# Shaping a minibinder against a Pseudomonas sigma factor regulator

The starting design was a 79-residue minibinder modelled against a FecR/PupR family sigma factor regulator from Pseudomonas aeruginosa.

Target sequence, possibly a single domain: MNSPQEQQQIRQQGAEWAIRLDGGDLDRSRREALDGWLAADPRHPAALALAQRTWKQLGSLAEPRTMVQTPASGGCSSR

Starting binder: MFLKHLALRRHRKFISRETRKEMLKVIMKNQDKVERKAAKLGGGSAAIDEIISDIIDYYLEMAEQGRPDVEEIVLEVLN

Predicted starting complex, target first:
């Protein structure tokens, strides 16, 4: 069944796995748990993939993208 | 004042790993709204990138003013 609440739970679970995977290699127990979770529901692999993509975008945009003020008219460099 | 100070030193602003985790969870929780906003922006990965960039920028602005609330910020951007 594809209820909105069920989809949200699946997406939350995917987010949690995406964060764990970003933290480095999983030990054997966690790898087995991930494999089991992926096999338990055909929607779970897609949720993980979406979460991993979103996580990477947040990291790429959250890293020091410079907020350098290019002094056009103001800022500490020009006002 | 028109001092061109010494080379401007920018303290890059980051989103901490903990904030990034919270953003991921809230974004995934509200993926239906993300998809609707992305469709209004023309769809595709570029629209999603723009939404995530807006969330980060708004979070950083609110953090300068005090106590950013990640969920409130995400929902405001998606509204």
């Amino acid at each position: 069944m594809n209820s909105p609440q069920e989809q949200q739970q699946i997406r939350q679970q995917g987010a949690e796995w995406a964060i764990r995977l970003d933290g480095g290699d999983l030990d054997r127990s966690r790898r087995e748990a991930l494999d089991g979770w992926l096999a338990a529901d055909p929607r779970h692999p897609a949720a993980l993939a979406l979460a991993q993509r979103t996580w990477k975008q947040l990291g790429s945009l959250a890293e020091p993208r410079t907020m350098v003020q290019t002094p056009a008219s103001g800022g500490c460099s020009s006002r | 004042m028109f001092l061109k100070h010494l080379a401007l030193r920018r303290h890059r602003k980051f989103i901490s790993r903990e904030t990034r985790k919270e953003m991921l969870k809230v974004i995934m929780k509200n993926q239906d709204k993300v998809e609707r906003k992305a469709a209004k922006l023309g769809g595709g990965s570029a629209a999603i990138d723009e939404i995530i960039s807006d969330i980060i920028d708004y979070y950083l602005e609110m953090a300068e003013q005090g106590r950013p609330d990640v969920e409130e910020i995400v929902l405001e951007v998606l509204n």

The binder's second helix lay along a helical surface of the target. Binder R20, K21, L24, I27 and M28 covered a largely hydrophobic patch that included target A15, I19, L50, A51, W55 and L58, while binder R17 formed a salt bridge with target D22. From the third helix, binder I52 and I56 reached target L58 and L61. A binder loop carrying F14 and I15 met the target's loop at A62 to P64.

All structures and binding outcomes here were computed, and none was measured. Each variant was made from, and compared with, the working design, meaning the best one so far.

1. L24A with I56S was predicted to be deleterious. Binder L24 had nestled among target A15, I19, A51, T54, W55 and L58, whereas alanine reached only W55. Serine at binder position 56 just grazed target L58 and L61. Both replacements removed hydrophobic surface, so either could have been responsible.

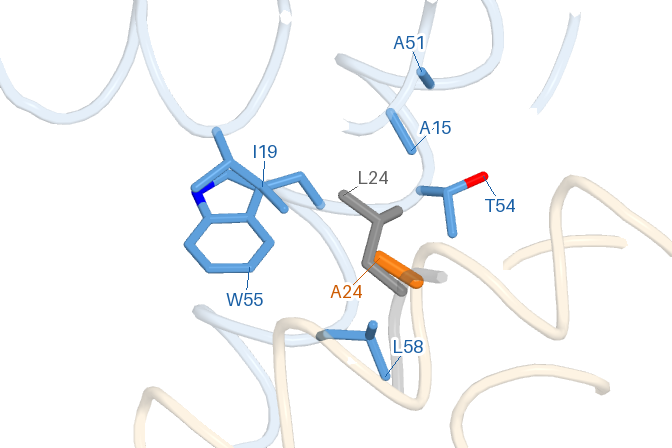
Binder L24A beside target A15, I19, A51, T54, W55 and L58, with the old side chain gray, the new one orange and target residues blue. Dashes in these pictures mark polar contacts in a single prediction; the text follows the consensus of the predictions, so the two can differ.

2. K4M with I15V scored level with the starting design, which was kept. Binder position 4, in the first helix, made no lasting contact either way. In the loop, valine lay against target A62 as isoleucine had and added a backbone hydrogen bond to it, without a net predicted gain.

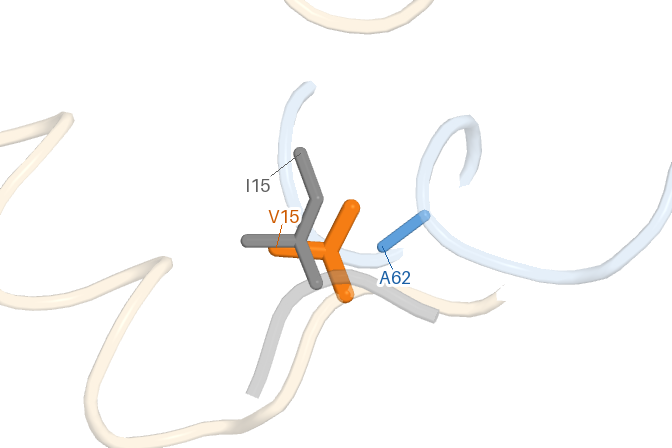
Binder I15V beside target A62.

3. K13R with K21I was more likely to bind, by the model, and became the working design. In the binder loop, K13 had only brushed target A62, but arginine lay against target L61 and hydrogen-bonded to its backbone. Isoleucine kept binder K21's partners, target I19 and W55, and plausibly suited these nonpolar side chains better than charged lysine. The two contributions could not be separated.

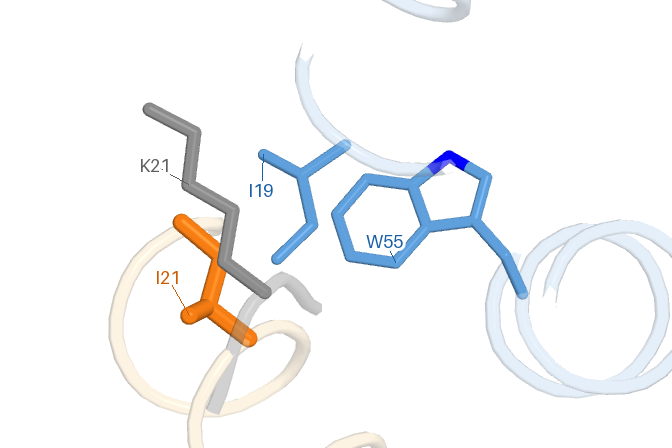
Binder K21I beside target I19 and W55.

4. R36K with S45E was predicted to be neutral and was set aside. Binder position 36 stayed out of the interface. Glutamate, where serine had scarcely reached target R53, formed a salt bridge with it and a hydrogen bond to target Q57, and the pose shifted. Such polar contacts may only repay the cost of displacing water.

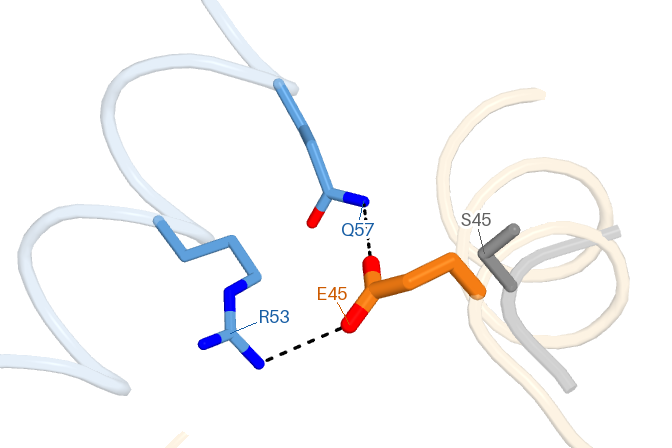
Binder S45E beside target R53 and Q57.

5. L24Y with D32W scored far below the working design. Tyrosine kept leucine's partners and hydrogen-bonded to target A51's backbone, but binder K25 lost its backbone hydrogen bond to target Q12. Tryptophan gave up binder D32's faint contact with target Q7 and R11. The contacts hardly explained so large a drop, though tyrosine may have been too bulky and polar for leucine's site.

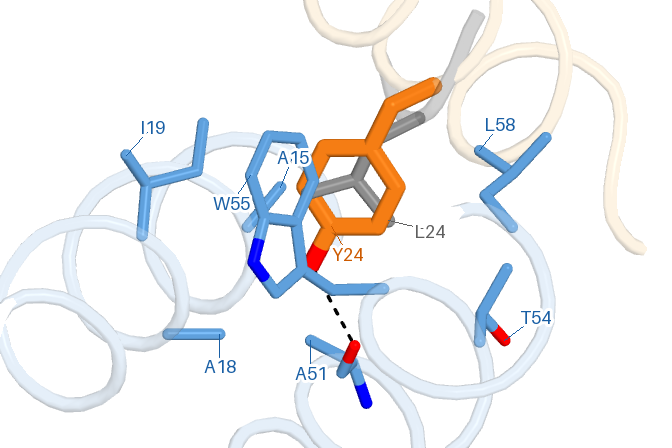
Binder L24Y among target A15, A18, I19, A51, T54, W55 and L58.

6. I21L with D49W had little predicted effect and was not kept. Leucine met target I19 and W55 just as isoleucine had. In the binder's third helix, tryptophan exchanged aspartate's hydrogen bond to target Q57 for packing against Q57, S60 and L61. Binder R20 also lost its hydrogen bond to target W55's backbone, so gains and losses may have cancelled.

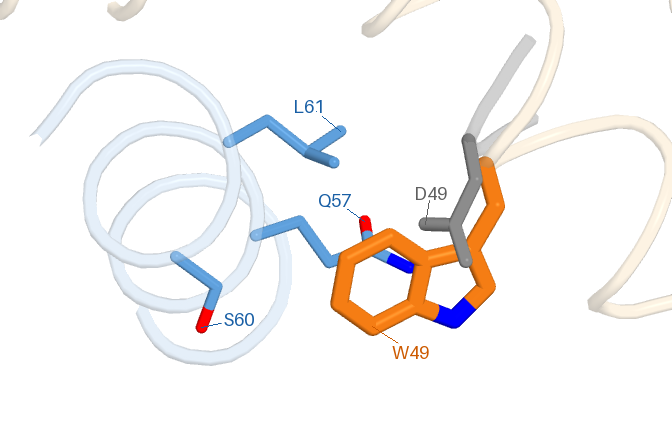
Binder D49W beside target Q57, S60 and L61.

7. For I48T with D49L, the predicted effect was positive, and both were carried forward. Binder position 48 only skimmed target Q57 before and after. Leucine gave up aspartate's hydrogen bond and rested against target Q57 and L61, while binder F14 gained contact with target P64. A medium-sized nonpolar side chain probably suited L61, although D49L was never tried alone.

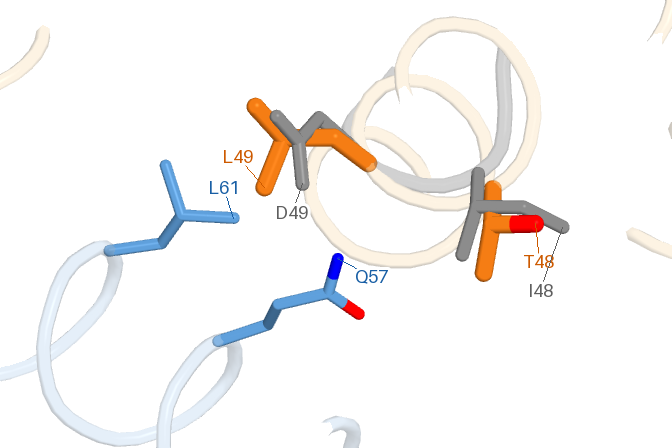
Binder D49L and I48T beside target Q57 and L61.

8. K25H with M28L scored about the same as the working design, which stayed in place. Histidine kept the backbone hydrogen bond to target Q12 and added another bond to that residue. Leucine retained target L50 and A51 but traded R11 for A15, and binder L24 lost target A51. The packing seemed rearranged more than improved.

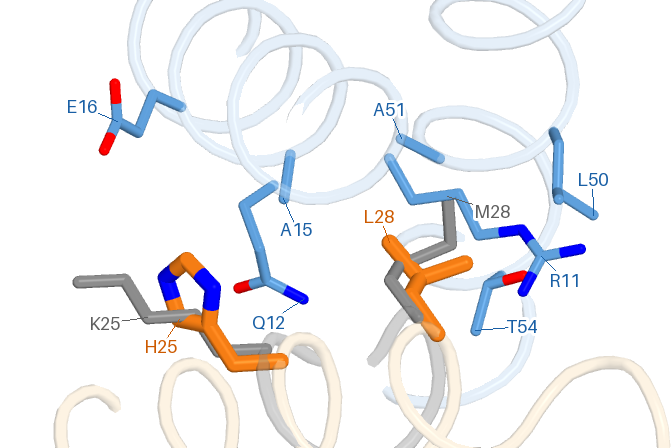
Binder M28L and K25H near target R11, Q12, A15, L50 and A51.

9. I21M with Q31W was about as likely to bind, by the model, and was left behind. Methionine still covered target I19 and W55, suggesting tolerance for different nonpolar shapes there. Tryptophan met target R11 and L50 as glutamine had, finding no new partner despite its size.

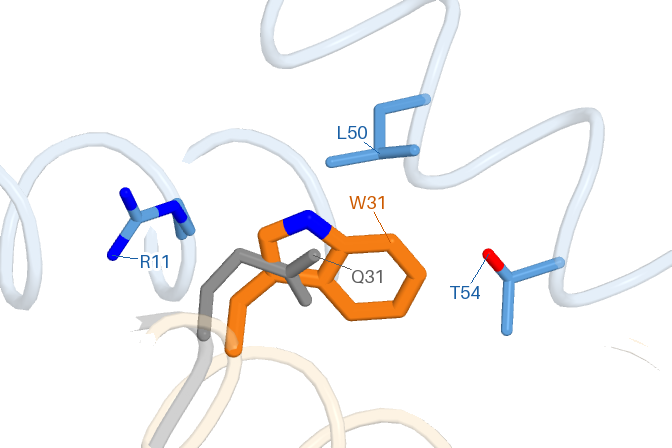
Binder Q31W beside target R11, L50 and T54.

10. R13Y with I21L had a negative predicted effect. Tyrosine lay against target P64 and lacked arginine's hydrogen bond to the backbone of target L61. Leucine kept target I19 and W55, though binder L24 lost target A51. Since I21L had also appeared in a neutral variant, the loop replacement was the likelier cause.

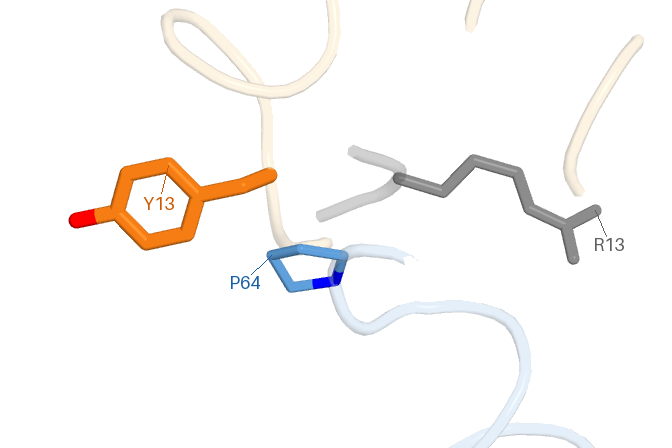
Binder R13Y near target P64, with the old binder laid onto the new pose.

11. R20K with I52F was predicted to be beneficial and became the working design. Lysine stayed against target W55, L58 and G59 without arginine's hydrogen bond to the W55 backbone. Phenylalanine kept target Q57 and L58 and reached T54 instead of L61, perhaps fitting this helical face better. Binder R12 also gained a salt bridge with target E63, so no single change could take the credit.

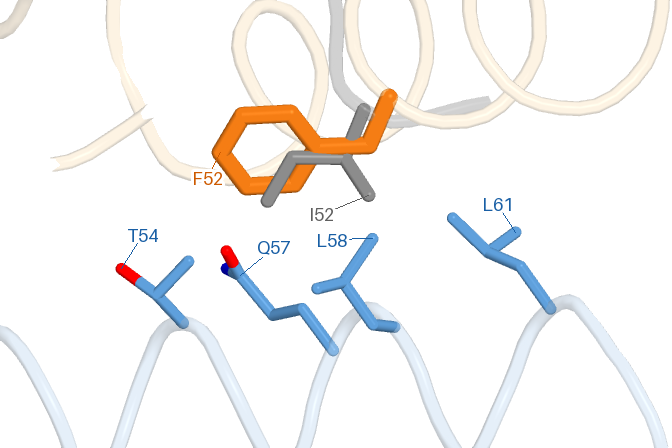
Binder I52F beside target T54, Q57, L58 and L61.

12. R17H with K20L scored below the working design. Histidine still touched target W55 but lost the salt bridge to target D22, as expected of a shorter, mostly uncharged side chain. Leucine kept target W55 but exchanged L58 and G59 for A62. The binder loop also lost its salt bridge to target E63 and hydrogen bond to target L61, which may have added to the cost.

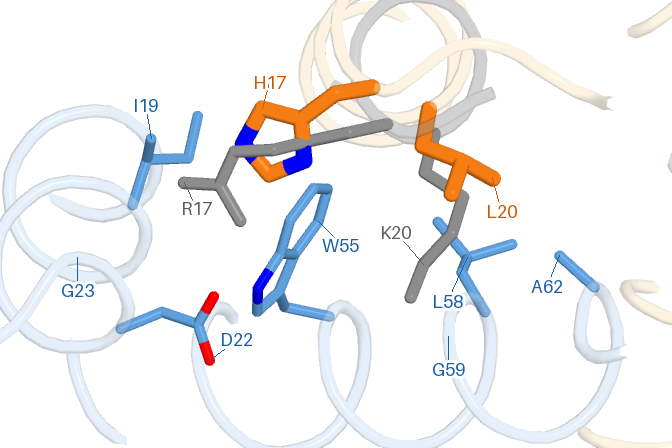
Binder K20L and R17H near target D22, W55, L58, G59 and A62.

13. L24V with K25Y was much less likely to bind, by the model. The shorter valine no longer reached target I19. Tyrosine spread over target Q8, R11 and Q12, but the backbone hydrogen bond to Q12 disappeared. Alongside the alanine and tyrosine results at binder position 24, this suggested a site fitted closely to leucine, although each variant carried a second replacement.

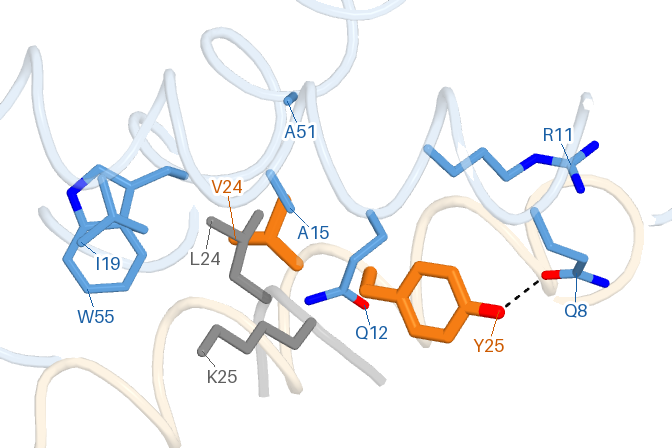
Binder L24V and K25Y near target Q8, R11, Q12, A15, I19, A51 and W55.

14. The predicted effect of F14L with I15H was negative. Leucine touched target A62 where phenylalanine had touched E63. Binder I15 had rested on target A62 and made backbone hydrogen bonds with target E63 and R65, but histidine held no stable contact. Binder R12 and R13 lost polar contacts too, suggesting that the loop had loosened.

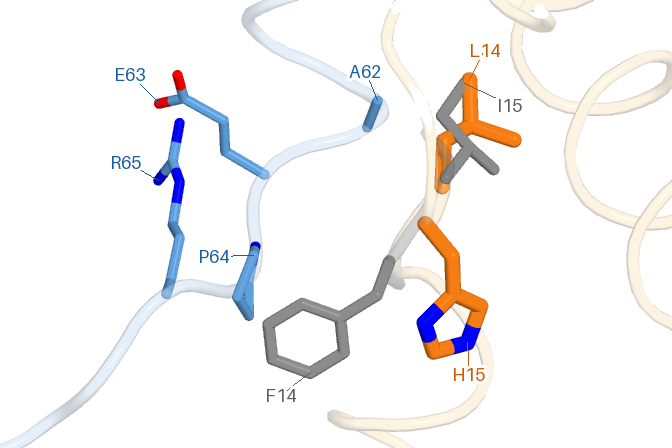
Binder I15H and F14L beside target A62, E63, P64 and R65.

15. I21L with M23I was predicted to be deleterious. Leucine kept target I19 and W55, and isoleucine met target L58 more fully than methionine had, so the local contacts did not explain the result. Farther away, hydrogen bonds were lost between binder I15 and target R65, and between binder T48 and target Q57.

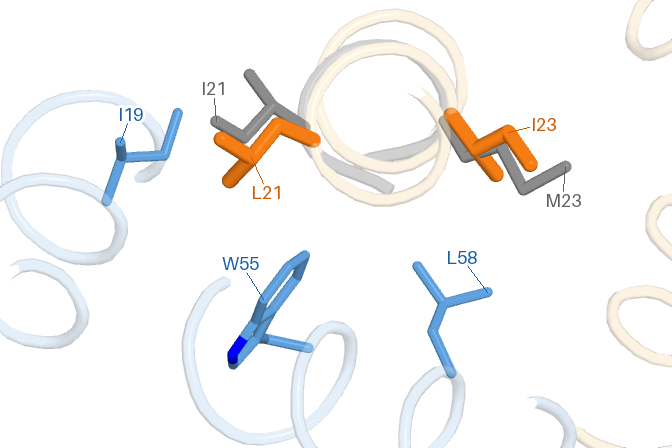
Binder I21L and M23I beside target I19, W55 and L58.

16. F14H with I27R had a strongly negative predicted effect. Histidine lay against target R65 instead of E63. Binder I27 had covered target T54 and L58, whereas arginine hydrogen-bonded to T54 and lost L58. Placing a charge at this hydrophobic patch was probably costly, though the loop replacement may have contributed.

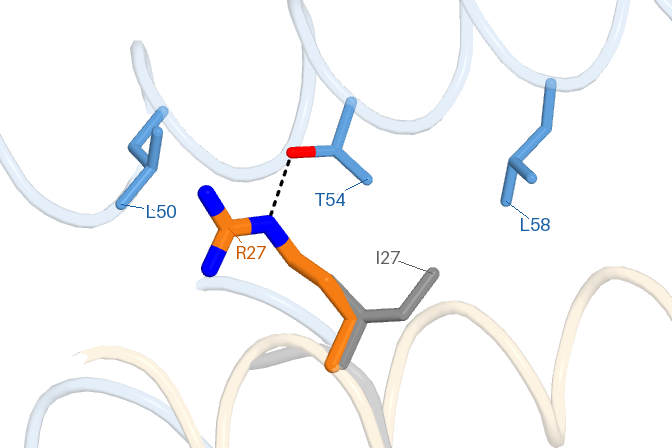
Binder I27R beside target L50, T54 and L58.

17. K29D with D32R was predicted to be neutral and was not adopted. Aspartate hydrogen-bonded to target Q12 in place of lysine's packing on target Q8. Arginine lost binder D32's salt bridge to target R11 and found no lasting partner, suggesting that this end of the helix was forgiving.

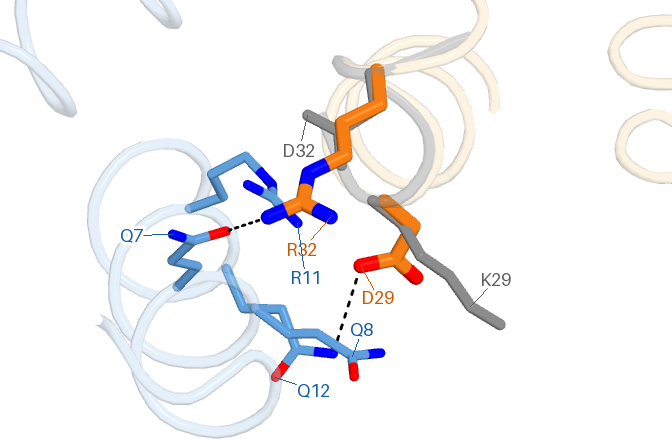
Binder K29D and D32R near target Q7, Q8, R11 and Q12.

The best design was variant 11, which carried K13R, R20K, K21I, I48T, D49L and I52F. By the model, it was far more likely to bind than the starting design, and its interface was predicted with confidence.

Final binder: MFLKHLALRRHRRFISRETKIEMLKVIMKNQDKVERKAAKLGGGSAATLEIFSDIIDYYLEMAEQGRPDVEEIVLEVLN

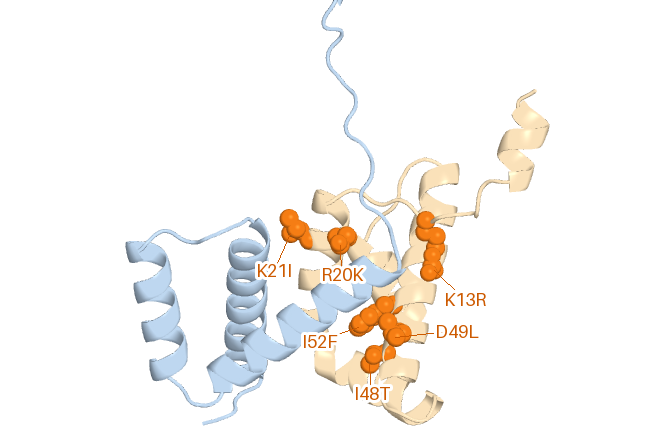
The final complex, with the target pale blue, the binder pale orange and side chains that differ from the start as orange spheres.

The predictions favored a nonpolar helical face over target I19, A51, T54, W55 and L58. On the binder, that meant leucine at 24, isoleucine at 27 and an aliphatic side chain such as isoleucine at 21, supported by L49, F52 and I56 along target T54 to A62. Around this core, they favored binder R17 paired with target D22, and a binder loop with R12, R13, F14 and I15 following target L61 to R65.

They disfavored variants that resized binder L24, put a charge at 27, or gave up the R17 salt bridge or the loop's hydrogen bonds, although replacements always came in pairs and individual effects remained inferences. Added bulk or new polar contacts at binder positions 29, 31 and 45 brought no evident predicted benefit.